User: The target is the ribonuclease P protein component from Eubacteriales: MSKVLTLKKRKNFRQVYKYGFFVSNRLLVLYFLKNKENKKGHFGFVVSKKVGKAVVRNRLRRLLKEVCRLNEAIFPKDYNIVILARKGAAKESYHSLKMCLLKLSKNAQEKGGFNVN

The starting nanobody, numbered sequentially like the target, is: QVKLEESGGGSVQTGGSLRLTCAASGRTSSINSVGWFRQAPGKEREFVSGINLIDGNTGYADSVKGRFTISRDNAKNTVDLQMNSLKPEDTAIYYCAALWVRPGYDEVDWDLYWGQGTQVTVSS

All structures and binding outcomes here are computed, not measured.

Does P103E improve or worsen the nanobody's binding?

Reply: It improves predicted binding. In CDR3, P103 has no steady target contact, whereas glutamate forms a salt bridge with target R14. That charge pairing seems to outweigh the loss of binder V108's contact with target V46. This variant becomes the template, the best design so far, on which further mutations build.

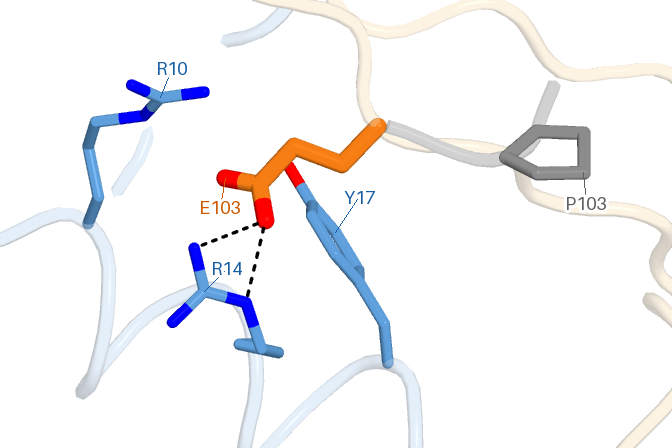
P103E near target R10, R14 and Y17, with the old side chain gray, the new one orange and target residues blue. The close-ups each come from a single predicted structure, whose polar contacts are dashed; some don't hold up in repeat predictions, and the text doesn't count them.

User: Describe how the N57L variant binds compared with the template.

Reply: It is predicted to bind more weakly. N57 in CDR2 only grazes target F21, and leucine grazes F21 and N117. Such faint contacts don't explain the decline.

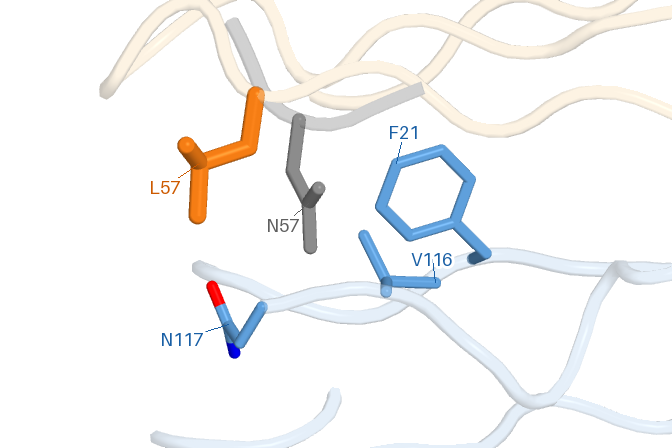
N57L near target F21, V116 and N117.

User: What happens when the binder carries N57S?

Reply: Predicted binding stays about level. Serine rests more fully against target F21 than asparagine does, with no clear benefit, so N57 stays.

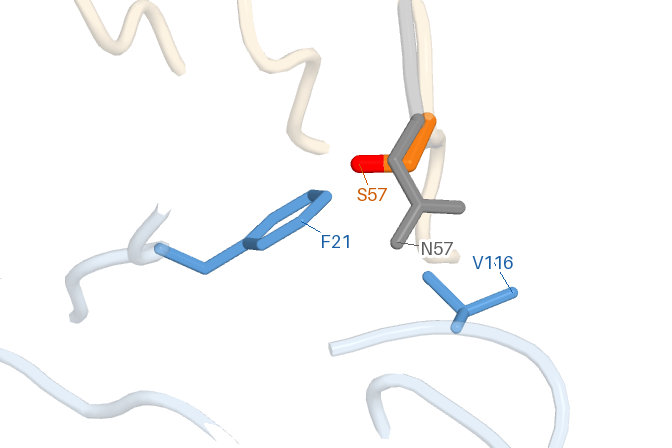
N57S near target F21 and V116.

User: Is the L112M variant worse at binding than the template?

Reply: Yes, far worse in the predictions. L112 in CDR3 lies against target F22, and methionine also reaches S24 and V29. However, binder S33 loses its hydrogen bond to the target's G20 backbone, and binder D55 and L99 lose contact with target Y19 and V29, respectively. The longer side chain may disturb the surrounding fit.

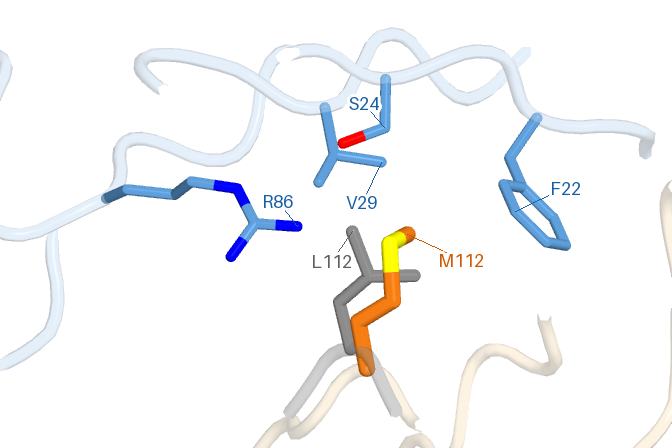
L112M near target F22, S24, V29 and R86.

User: Would you expect S33I to loosen the binder's hold?

Reply: Yes, the modelled hold loosens greatly. S33 in CDR1 touches target F22 and hydrogen-bonds to the G20 backbone. The variant has no reliable pose, but isoleucine lacks the hydroxyl and plausibly crowds this spot.

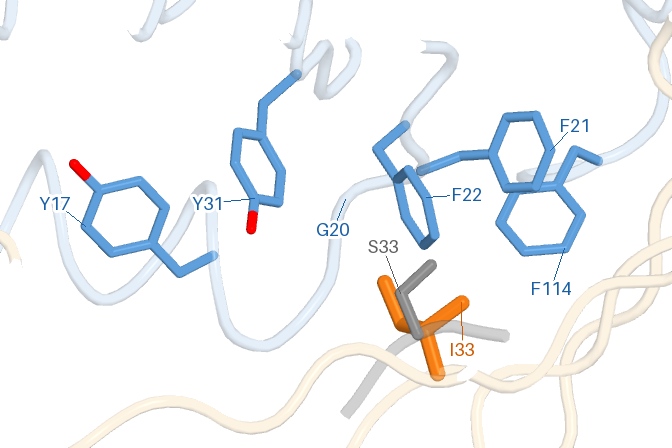
S33I near target G20, F21, F22 and Y31.

User: Can you tell me whether G104L improves or worsens binding?

Reply: Neither; the prediction looks neutral. The backbone of G104 in CDR3 hydrogen-bonds to target R10, while leucine makes no lasting contact, so that bond appears dispensable. G104 stays.

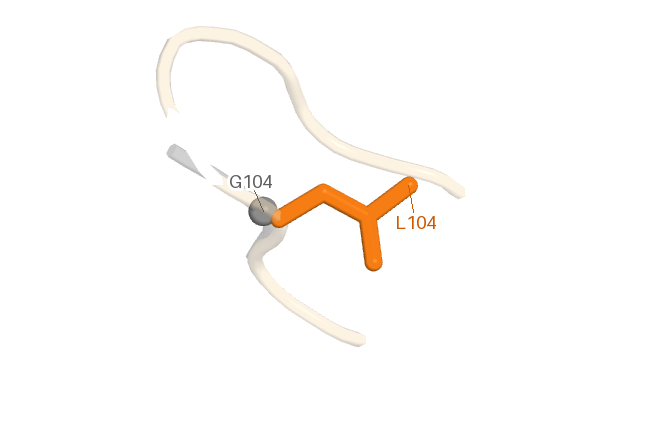
G104L, with no target residue close enough to draw.

User: How does the variant with N57D, G104F and L112P compare with the template?

Reply: It is predicted to bind far more weakly. The original residues meet target F21, R10 and F22, respectively, but the variant cannot be placed with confidence. Proline might distort CDR3 beside F22, though no single mutation can be blamed.

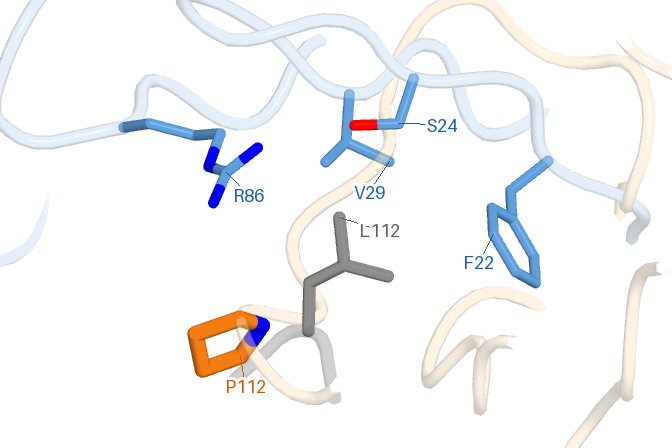
L112P, overlaid on the earlier pose, near target F22, S24, V29 and R86.

User: What happens to binding with W110S?

Reply: It is expected to deteriorate sharply. W110 in CDR3 nestles against target V29, L84, A85 and R86, and its backbone hydrogen-bonds to K50. No trustworthy pose emerges with serine, which is probably too small to cover this largely nonpolar patch.

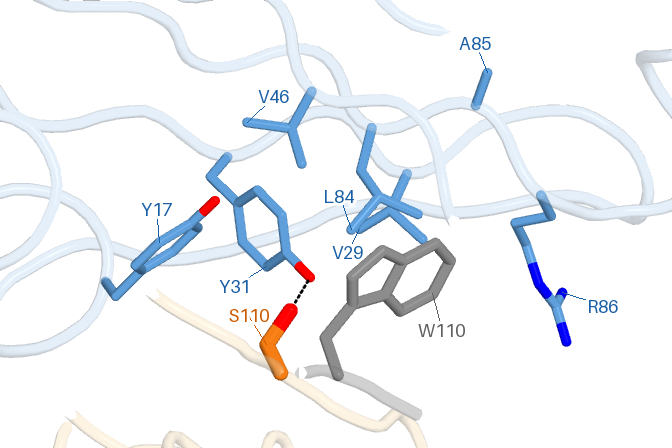
W110S near target V29, L84, A85 and R86.

User: Is the V108L variant worse at binding than the template?

Reply: No, it is predicted to be better. V108 in CDR3 touches target Y17, and leucine spans both Y17 and V46, probably thanks to its extra reach. Binder E103 also settles against target R14. V108L joins P103E in the template.

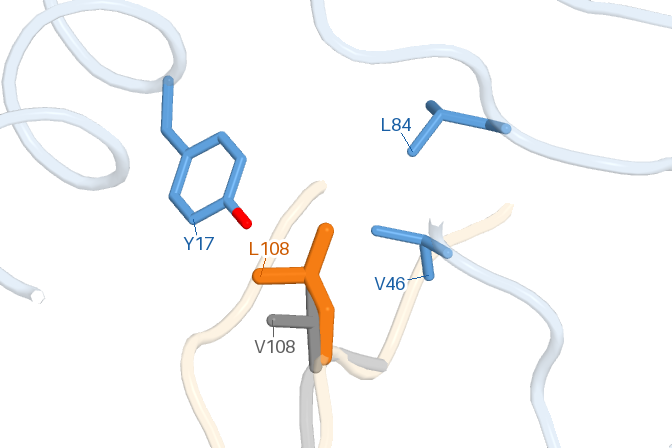
V108L near target Y17, V46 and L84.

User: Would you expect G35K, G59M and L108H together to loosen the hold?

Reply: Yes, the predicted hold is much looser. G35 in CDR1 skims target F22, G59 in CDR2 skims target F21 and F114, and L108 sits against target Y17 and V46. Replacing the glycines could cause crowding, but with combined mutations and no dependable pose, the cause is unresolved.

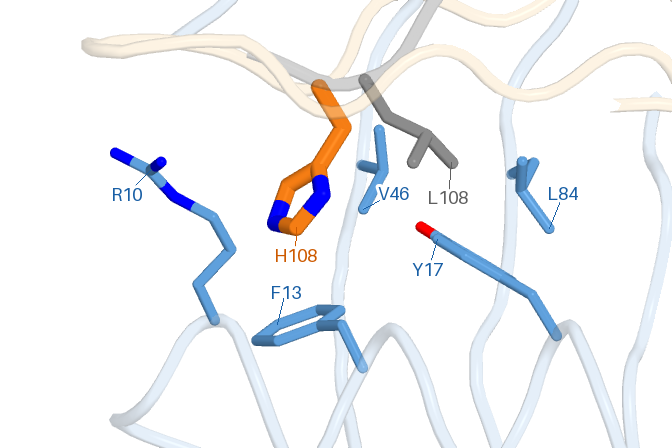
L108H near target R10, F13, Y17 and V46.

User: Does W110F improve or worsen binding?

Reply: It greatly worsens predicted binding. Phenylalanine keeps target L84, A85 and R86 and adds V46 and S48, but gives up V29 and the hydrogen bond to K50. Binder S33 also loses its bond to target G20. In this template, the new contacts apparently fail to compensate.

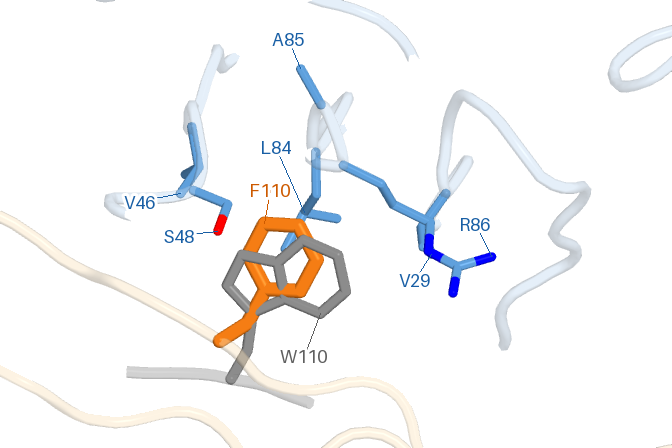
W110F near target V29, V46, S48, L84, A85 and R86.

User: Describe how the N32A variant binds compared with the template.

Reply: Its computed binding is far weaker. N32 in CDR1 hydrogen-bonds to the target's Y17 backbone and leans on K18, while alanine merely brushes Y17. Binder S33 gains a bond to target Y31, but both it and binder N52 lose a bond to the target's backbone, suggesting a disrupted polar network.

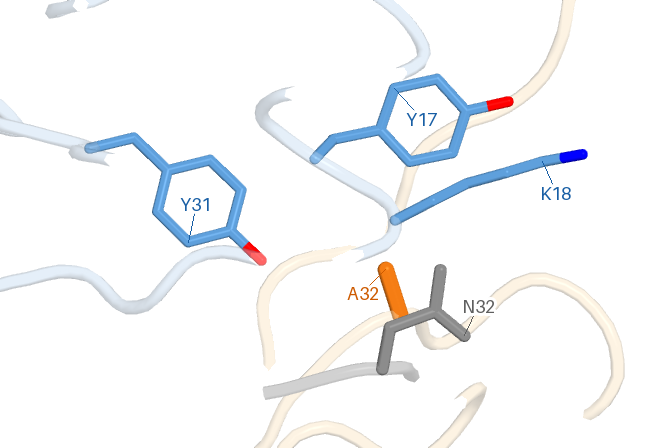
N32A near target Y17, K18 and Y31.

User: What happens when the binder carries D55S, L108D and W110F?

Reply: Predicted binding improves, and all three enter the template. In CDR2, D55 touches target Y19; serine keeps that contact and adds packing and hydrogen bonds at K18. D108 retains leucine's contacts with target Y17 and V46, adding a hydrogen bond to Y17 and a salt bridge with R10. F110 again trades target V29 and K50 for V46 and S48. Binder N52 takes over the contacts with target Y17 and K18 that binder N32 loses.

Since W110F alone is unfavorable, the new polar contacts probably offset it or help accommodate it, though the shares of D55S and L108D cannot be separated.

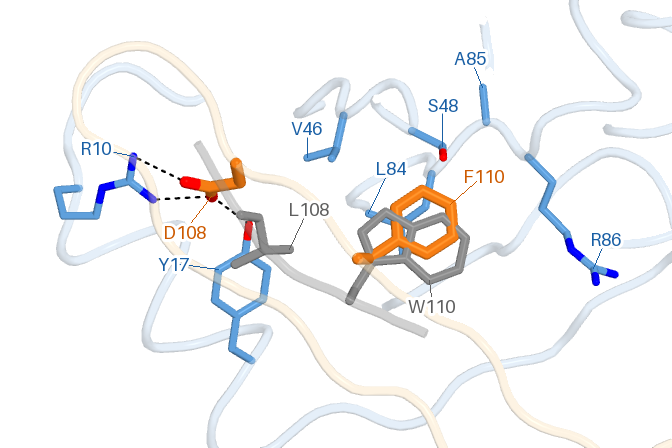
W110F and L108D near target R10, Y17, V46, S48, L84 and R86.

User: Is the G104R variant worse at binding than this template?

Reply: No, their predictions are comparable. G104 now only brushes target R10. Arginine hydrogen-bonds to it through the binder's backbone, but binder E103 and E107 lose packing against target R10 and K49, respectively. These changes may cancel, and G104 stays.

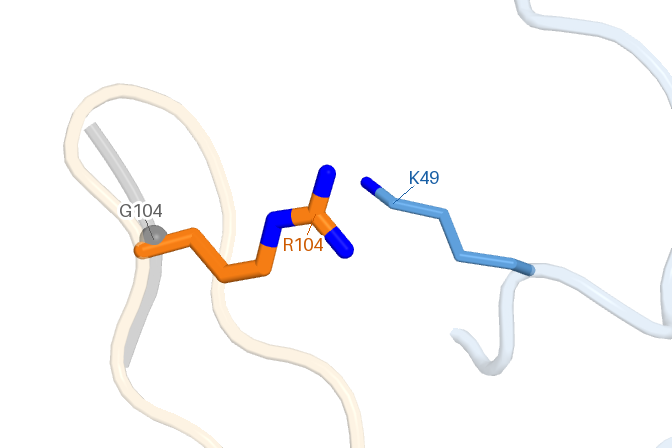
G104R near target K49.

User: Would you expect F110L to loosen the hold?

Reply: Yes, the modelled hold loosens. Leucine keeps target S48 and L84 but loses V46, A85 and R86. Among other shifts, binder E107 loses its salt bridge with target K49. A broad aromatic ring seems to cover this patch better.

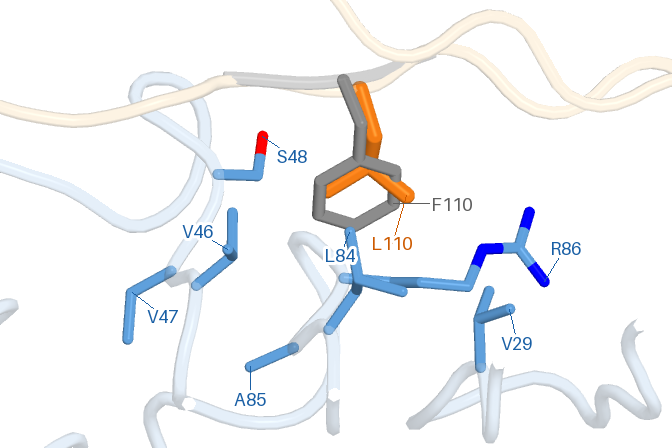
F110L near target V46, S48, L84, A85 and R86.

User: Does N52F improve or worsen binding?

Reply: It worsens predicted binding severely. N52 in CDR2 hydrogen-bonds to the target's backbone at Y17, K18 and G20. Phenylalanine lies against target Y19, G20 and F21, but its ring cannot supply those bonds, a likely cause of the decline. Binder F37 and F47 also lose contact with target V23.

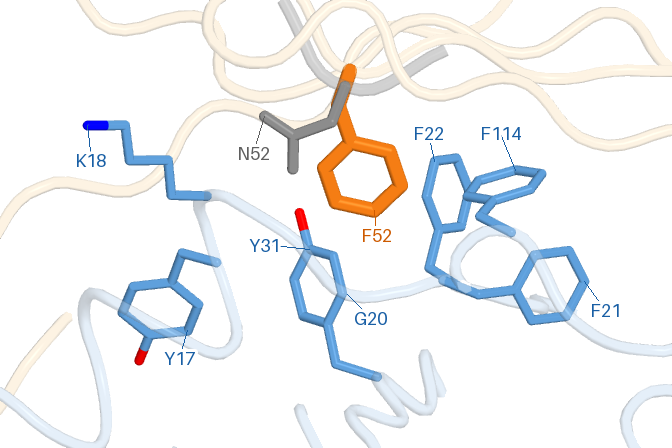
N52F near target Y17, K18, G20 and F21.

User: Which design comes out best overall?

Reply: The one carrying D55S, P103E, V108D and W110F relative to the start. Its predicted binding is far better than the starting nanobody's, and its interface is modelled with confidence.

Its sequence is: QVKLEESGGGSVQTGGSLRLTCAASGRTSSINSVGWFRQAPGKEREFVSGINLISGNTGYADSVKGRFTISRDNAKNTVDLQMNSLKPEDTAIYYCAALWVREGYDEDDFDLYWGQGTQVTVSS

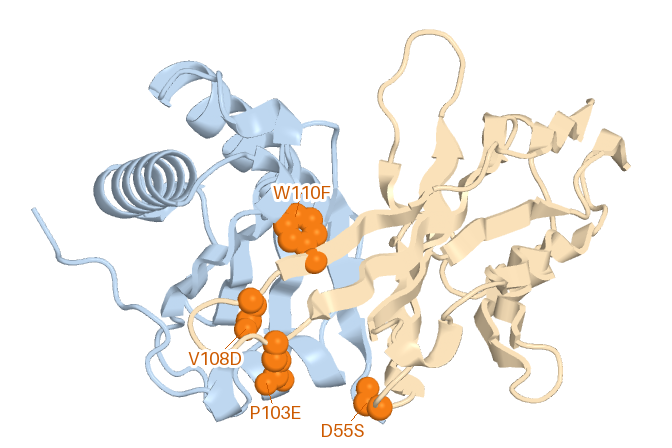
The final complex, with the target pale blue, the binder pale orange and side chains that differ from the start as orange spheres.

User: What does this target want from a binder?

Reply: The predictions favor an acidic CDR3 facing the target's basic residues. Binder E103 pairs with target R10 and R14, and binder D108 with R10. Binder E107 meets target K49, R57 and R61, and binder D111 meets K50. Of these, only E103's benefit is isolated by a single mutation.

They also favor nonpolar cover for the target's strands: binder F37, L99 and L112 around target F22, and an aromatic ring at binder position 110 against target L84, A85 and R86. Tryptophan suits the earlier templates, while phenylalanine comes out ahead only alongside D55S and L108D. Along the target's backbone from Y17 to G20, they favor compact polar side chains, as in binder N32, S33, N52 and S55.

The changes to avoid, by these predictions, are bulky nonpolar residues at binder positions 33 and 52, alanine at 32, leucine at 57, methionine at 112, and serine or leucine at 110.